Mutating a nanobody against a MoaD/ThiS family protein

The target is a MoaD/ThiS family protein from a Nitrospinota bacterium.

Target sequence: MRIILLPKGEEQEFSGRRRVAEVLKALDILPETVLVVKDNTLVTADEMVEADAVLRIIPVISGGHSGEMYQVS

Starting nanobody sequence: QVQLQESGGGLVQPGGSLRLSCAASGFTVNSYAMGWFRQAPGKEREFVAASIEIYNVTNYADSVKGRFTISTDNAKNTVYLQMNSLNSGDTAVYYCAATRPHRVRGHDPSNFAYWGQGTQVTVSS

Computed backbone of the complex, before any changes:
């Protein structure tokens, strides 16, 4: 499977069918910090993806403490 | 303040089409996760469709794939649900919903922070 790390578009490859959580762990990515998109469809960390999948990993802007604090008004 | 207002519901014959609208204020629809949900009498509210425009993301429930299309008009700050090939199983109150993208972990109703009042869709002969 191909993994596209946005915004820079760096690519990684993984072999075989994998759970999204396993892919994120291998990349040292916390699941709560990204959206994972397969074929323009949001997928969750517990979903299985096939060996031919193309995943876009999109960092979400969750401000450290300041962004989250101001958003909880 | 965030507000969502649905419109376009009504009575339609089986095989017919309707387009639902969701006018939004207090935020820009293209940067939020926008969703459509529905609730039939005696059933739990269920996911229908969602999108995140700036990421070119769309999701559909299996029961509506190929028949329903979510879309956005950014100039009007409005989200649509085009419903084609309607059948009696589509009869429900349809709700527009919104949340910030970082809060989406799936399309469960509990992940959405803002809700419209709902619009009734009735499919009958």
């Amino acid at each position: 499977m191909r993994i596209i790390l946005l915004p820079k578009g760096e690519e990684q490859e993984f072999s075989g069918r994998r759970r999204v959580a396993e892919v994120l762990k291998a990349l040292d990515i916390l699941p709560e910090t990204v959206l994972v998109v397969k074929d323009n469809t949001l997928v969750t960390a517990d979903e299985m993806v096939e060996a031919d999948a193309v995943l876009r990993i999109i960092p979400v802007i969750s401000g450290g403490h300041s962004g989250e604090m101001y958003q909880v008004s | 303040q965030v507000q969502l207002q649905e419109s376009g519901g009504g009575l339609v014959q089986p095989g017919g089409s309707l387009r639902l609208s969701c006018a939004a204020s207090g935020f820009t629809v293209n940067s939020y996760a926008m969703g459509w949900f529905r609730q039939a009498p005696g059933k739990e509210r269920e996911f229908v469709a969602a999108s995140i425009e700036i990421y070119n993301v769309t999701n559909y429930a299996d029961s509506v794939k190929g028949r329903f299309t979510i879309s956005t008009d950014n100039a009007k700050n409005t989200v649509y649900l085009q419903m084609n090939s309607l059948n009696s199983g589509d009869t429900a109150v349809y709700y527009c919903a919104a949340t910030r993208p970082h809060r989406v972990r799936g399309h469960d109703p509990s992940n959405f922070a803002y809700w419209g009042q709902g619009t009734q869709v009735t499919v009958s002969s």

All structures and binding outcomes here are computed predictions, not laboratory measurements.

How does Val57Ala, in the binder's CDR2 loop, change affinity for the target?

Result: It probably lowers it sharply, so the parent sequence, meaning the best design so far, stays unchanged. Valine rests against target Val37, Thr41 and Leu42, whereas the alanine candidate has no reliable bound pose. Alanine may be too small to cover this patch.

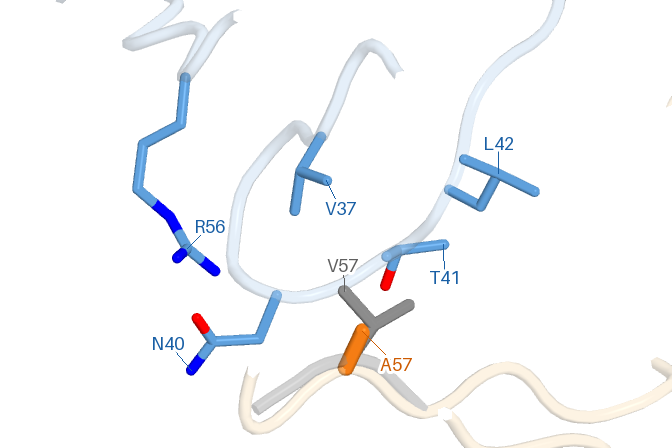
Val57Ala laid onto the parent's pose near target Val37, Thr41 and Leu42, with the old side chain gray, the new one orange and target residues blue. Throughout, dashed lines are the polar contacts of just the one model drawn; only those that persist from model to model count as bonds in the text.

I only have budget for candidates that improve binding. Does Arg103Asn in CDR3 qualify?

Result: It doesn't; predicted binding is flat. Neither side chain keeps a steady contact with the target, and arginine stays.

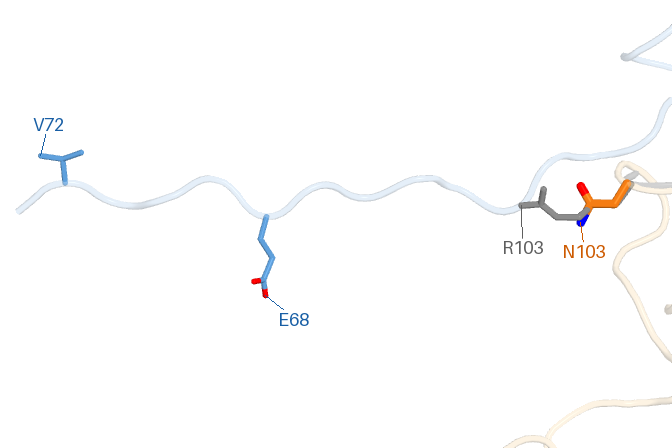
Arg103Asn with target Glu68 and Val72.

If built, would a candidate with Tyr55Ile and Asn56Tyr in CDR2 beat the parent sequence?

Result: Probably not; it would fall far short. In the parent, binder Tyr55 lies against target Leu35 and Ile58 and makes a backbone hydrogen bond to target Arg56, while binder Asn56 grazes target Asn40 and Arg56. The candidate cannot be placed confidently, and neither mutation can be blamed alone.

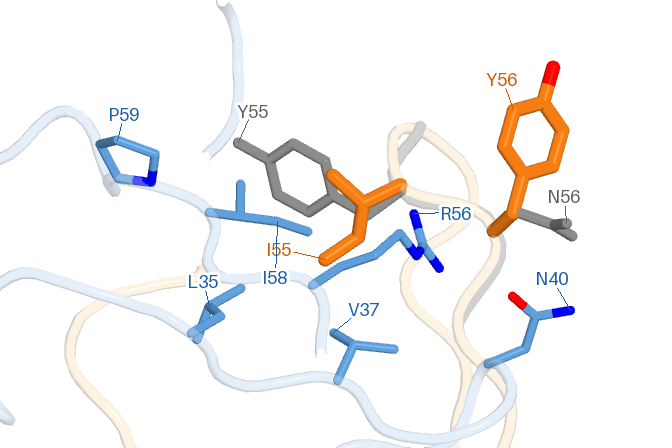
Tyr55Ile and Asn56Tyr laid onto the parent's pose near target Leu35, Asn40, Arg56 and Ile58.

How does Tyr55Leu with Asn59Ser, both in CDR2, compare with the parent in affinity?

Result: It is predicted to fall far short. Besides losing the tyrosine ring, it replaces an asparagine that touches target Thr41 and Leu42 and hydrogen-bonds to the latter's backbone. No dependable complex emerges, and either loss could matter.

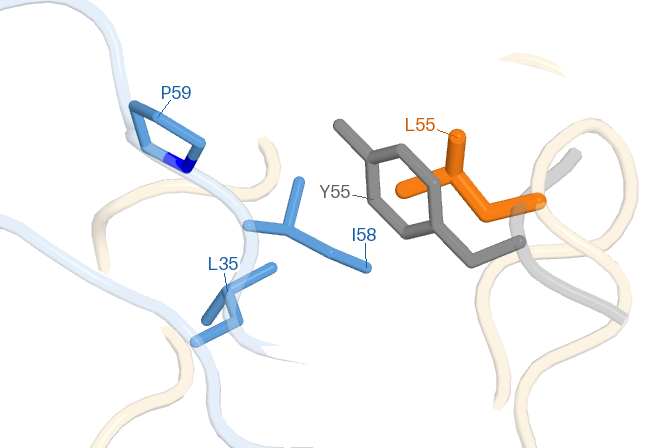
Tyr55Leu with target Leu35, Ile58 and Pro59.

Does Val57Tyr with Arg103Lys strengthen binding?

Result: No, predicted binding gets much weaker, and the pose becomes uncertain. Binder Arg103 has no lasting contact to lose, so tyrosine crowding target Val37, Thr41 and Leu42 is a plausible cause, though it is not tested alone.

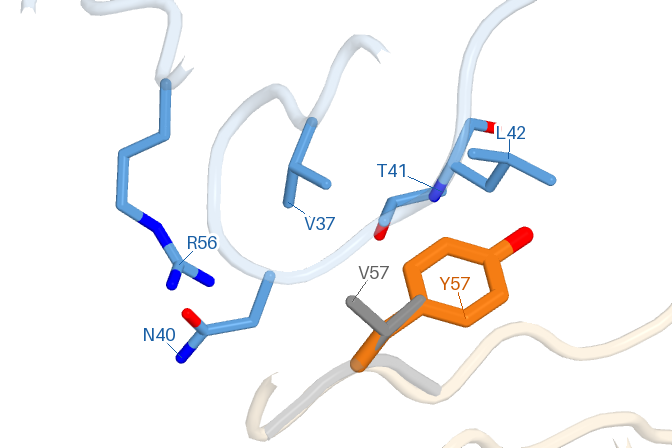
Val57Tyr laid onto the parent's pose near target Val37, Thr41 and Leu42.

How would you characterise the impact of Tyr55Glu with Asn59Phe on the bound state?

Result: The modelled bound state is greatly destabilised, with no trustworthy pose. Glutamate would bring charge to the nonpolar target Leu35 and Ile58, and phenylalanine's side chain cannot hydrogen-bond to the backbone of target Leu42. Both may contribute.

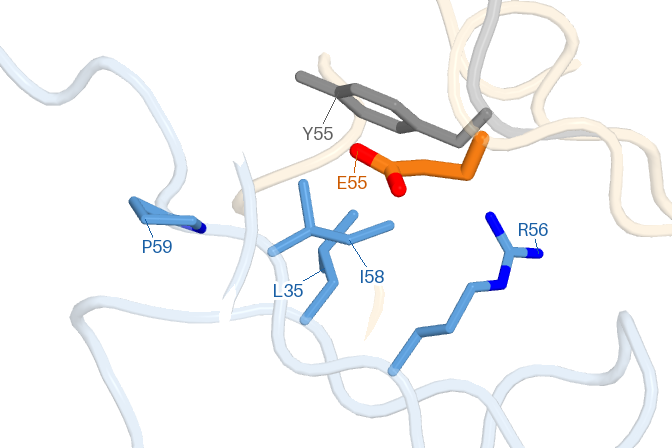
Tyr55Glu laid onto the parent's pose near target Leu35 and Ile58.

How does Tyr55Thr alone change affinity?

Result: It probably lowers it greatly. This single mutation is enough to leave the pose unresolved, perhaps because the short, polar threonine cannot span target Leu35 and Ile58 as the ring does.

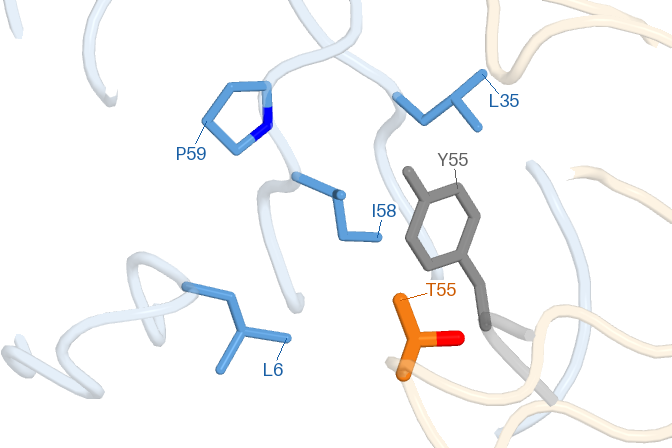
Tyr55Thr with target Leu6, Leu35, Ile58 and Pro59.

With a budget only for improved binders, does His107Phe in CDR3 qualify?

Result: It qualifies; predicted binding rises greatly, and the mutation enters the parent sequence. Both rings sit against target Leu42, but the less polar phenylalanine likely suits leucine better. The pose also shifts: binder Thr58 loses its backbone hydrogen bond to target Thr41, and binder Val104 leaves target Leu42.

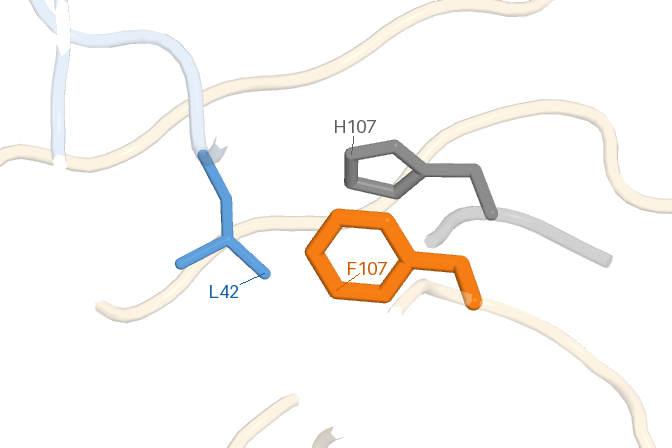
His107Phe with target Leu42.

Would a candidate carrying Tyr55Arg and Phe107Met beat this parent?

Result: Probably not; it would be far behind. It removes the aromatic rings that meet target Leu35, Ile58 and Leu42, and no convincing pose remains. The two effects cannot be separated.

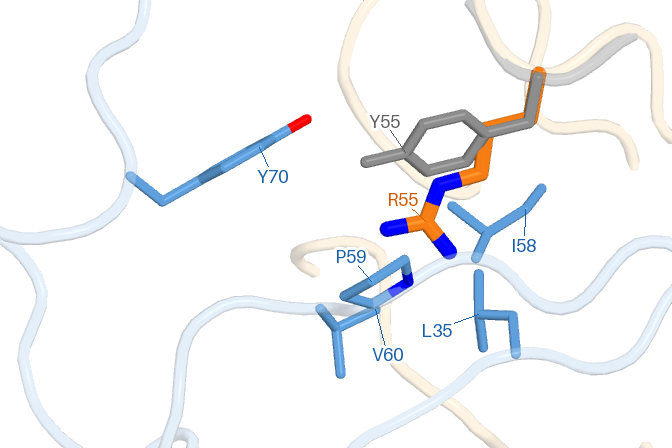
Tyr55Arg laid onto the parent's pose near target Leu35, Ile58 and Val60.

How does His102Met in CDR3 compare with the parent in affinity?

Result: It is predicted to fall short. Methionine keeps histidine's contact with target Val60 and also reaches target Gly64, so the contacts do not explain the decline.

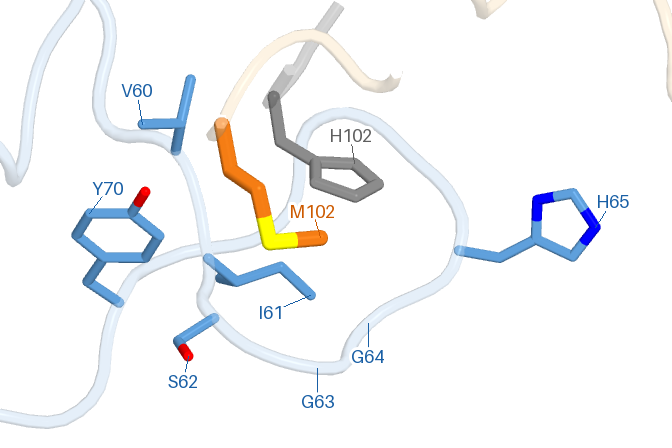
His102Met with target Val60 and Gly64.

Does Ser31Arg in CDR1 strengthen binding?

Result: No, computed binding stays about the same. Serine has no steady partner, while arginine leans on target Met69. The added contact brings no evident benefit, and serine is kept.

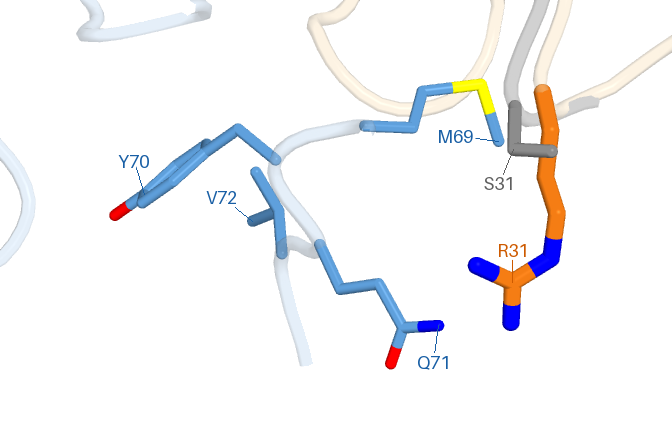
Ser31Arg with target Met69 through Val72.

What do Ser31Leu in CDR1 and Pro101Thr in CDR3 together do to the bound state?

Result: The predicted bound state is strongly destabilised, and its geometry is uncertain. Binder Ser31 holds no regular contact and Pro101 only brushes target Leu35 and Val60, so contacts explain little. Proline may help shape CDR3, but this pair cannot establish that.

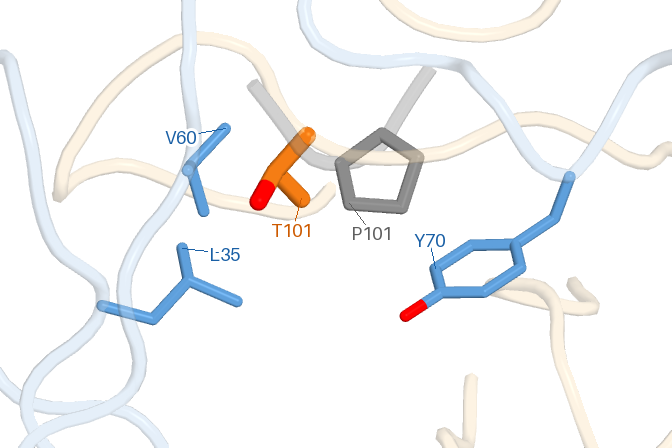
Pro101Thr with target Leu35, Val60 and Tyr70.

How do His102Ser and Asn111Glu, both in CDR3, change affinity?

Result: They probably raise it, and both join the parent sequence. Serine still touches target Val60, binder position 111 has no steady contact before or after, and binder Val57 loses touch with target Leu42. These contacts do not account for the gain, which belongs to the pair.

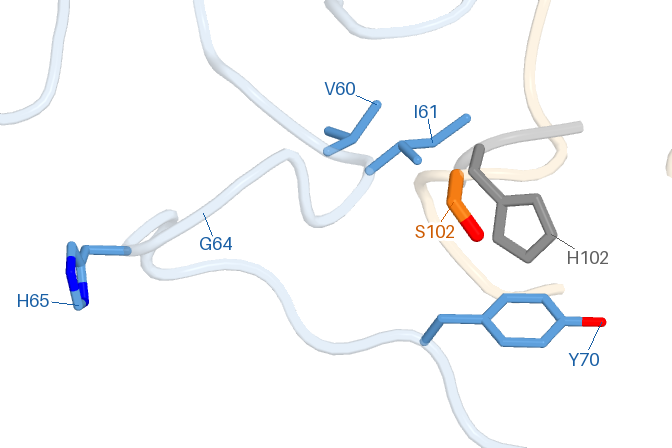
His102Ser with target Val60, Ile61 and Gly64.

If I can only fund improvements, does Ile54Lys in CDR2 qualify?

Result: It doesn't; expected binding is level. Neither residue consistently engages the target, and isoleucine remains.

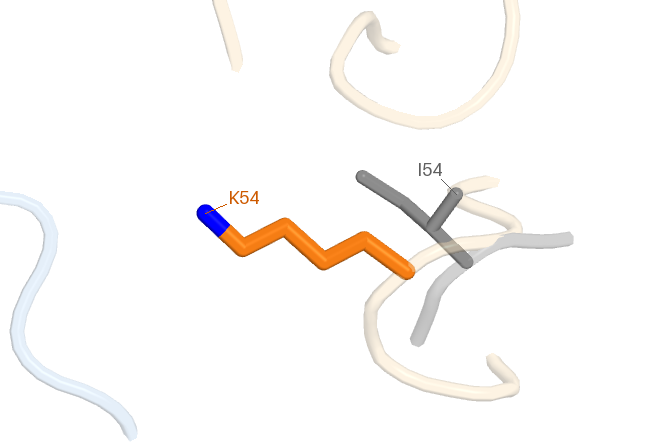
Ile54Lys, with no target residue close enough to draw.

Assuming the Asn56Tyr candidate were built, would it beat the parent?

Result: Probably not; they would be about even, so asparagine stays. The backbone hydrogen bond to target Arg56 survives the change of side chain. This points to Tyr55Ile as the trouble in the earlier pairing, although the parent differs.

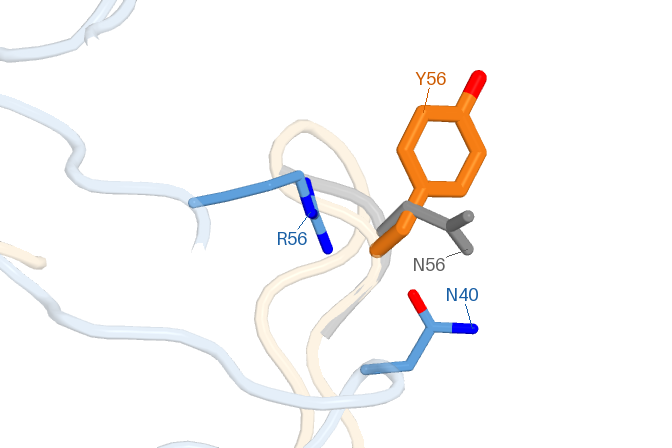
Asn56Tyr with target Asn40 and Arg56.

How does Asn56Gly with Thr58Ile, both in CDR2, compare with the parent?

Result: Its predicted affinity is lower. The pose shifts, and binder Gly56 loses the backbone hydrogen bond to target Arg56, only skimming that residue and target Asn40. Binder position 58 keeps its backbone-to-backbone bond with target Asn40. Glycine's flexibility may loosen the loop, but the new isoleucine could also contribute.

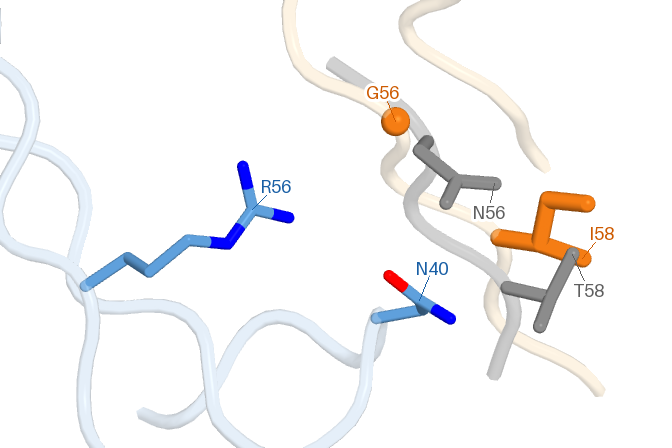
Asn56Gly and Thr58Ile with target Asn40 and Arg56.

Do Asp108Arg and Pro109Glu in CDR3 strengthen binding?

Result: Yes, predicted binding strengthens, and both are carried forward. Neither original residue has a steady contact; afterwards binder Arg108 just reaches target Thr44, while Glu109 has no steady partner. Elsewhere, binder Val57 regains target Leu42 and binder Val104 settles against target Leu35, so the pair may act indirectly by adjusting the loops.

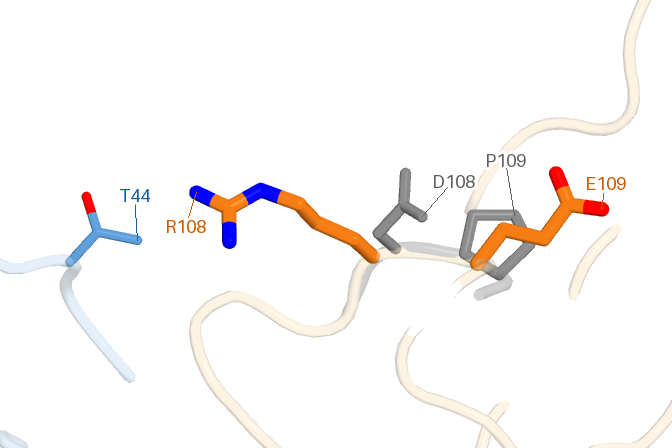
Asp108Arg and Pro109Glu with target Thr44.

How would you describe the effect of Val57Ser with Ser102Ile on the bound state?

Result: The computed bound state is severely destabilised. In the parent, binder Val57 meets target Val37 and Leu42, and binder Ser102 meets target Val60; the candidate has no credible pose. Losing valine's nonpolar fit would echo Val57Ala, though Ser102Ile may share the blame.

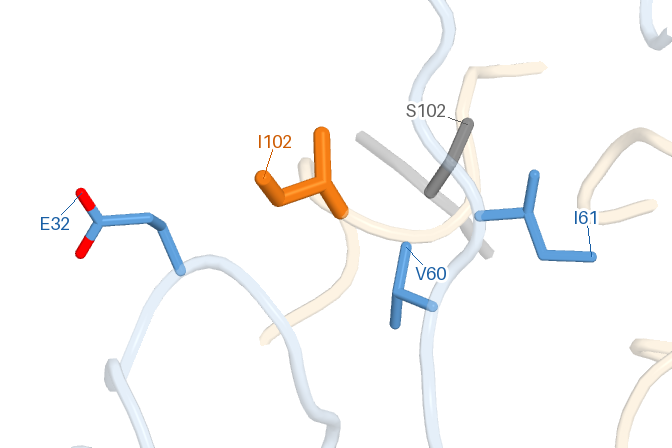
Ser102Ile with target Glu32, Val60 and Ile61.

How does Tyr55Leu on its own change affinity?

Result: It probably lowers it, so tyrosine stays. Leucine retains the backbone hydrogen bond to target Arg56 and the contact with target Ile58, but loses tyrosine's contacts with target Leu35 and Val60. Being hydrophobic is apparently not enough without the ring's breadth.

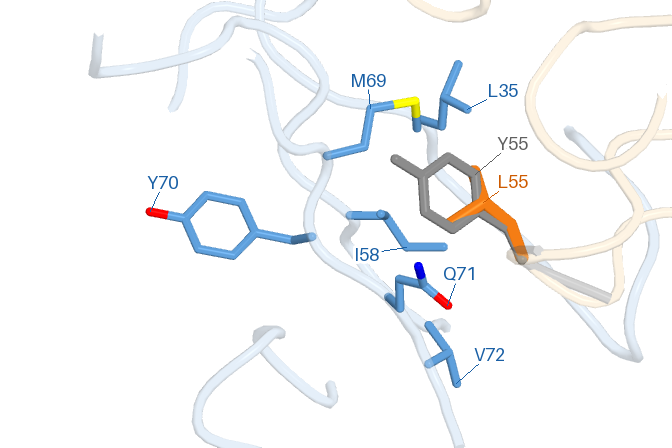
Tyr55Leu, with the parent laid onto the new pose, near target Leu35 and Ile58.

The best design overall carries His102Ser, His107Phe, Asp108Arg, Pro109Glu and Asn111Glu, all in CDR3. It is predicted to bind far better than the starting nanobody, with a confidently modelled interface.

Final sequence: QVQLQESGGGLVQPGGSLRLSCAASGFTVNSYAMGWFRQAPGKEREFVAASIEIYNVTNYADSVKGRFTISTDNAKNTVYLQMNSLNSGDTAVYYCAATRPSRVRGFRESEFAYWGQGTQVTVSS

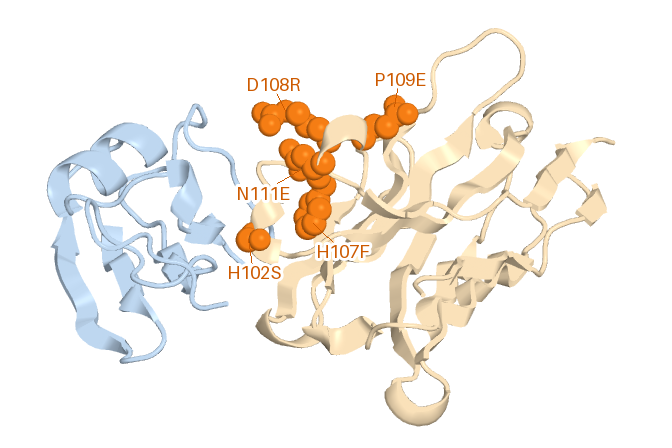
The whole final complex, with the target pale blue, the binder pale orange and the mutated side chains as orange spheres.

What does this target want from a binder? In CDR2, the predictions favor keeping a broad aromatic Tyr55 over target Leu35, Ile58 and Val60, a compact nonpolar Val57 against target Val37 and Leu42, and Asn59 to hydrogen-bond to the backbone of target Leu42. Binder positions 56 and 58 add backbone hydrogen bonds to target Arg56 and Asn40, respectively.

In CDR3, they favor a nonpolar ring at position 107 against target Leu42, the only gain traced to a single mutation. Binder Ser102, Val104 and Arg105 complete the interface at target Val60, Leu35 and Glu32, respectively. Binder Ser102 with Glu111, and Arg108 with Glu109, are supported only as pairs.

The predictions discourage replacing binder Tyr55, shrinking Val57 or putting methionine at 102. Less certainly, since these come from paired mutations, they disfavor a bulky residue at 57, glycine at 56 and replacing Asn59 or Pro101. Single mutations tried at binder positions 31, 54 and 103 leave predicted binding essentially unchanged.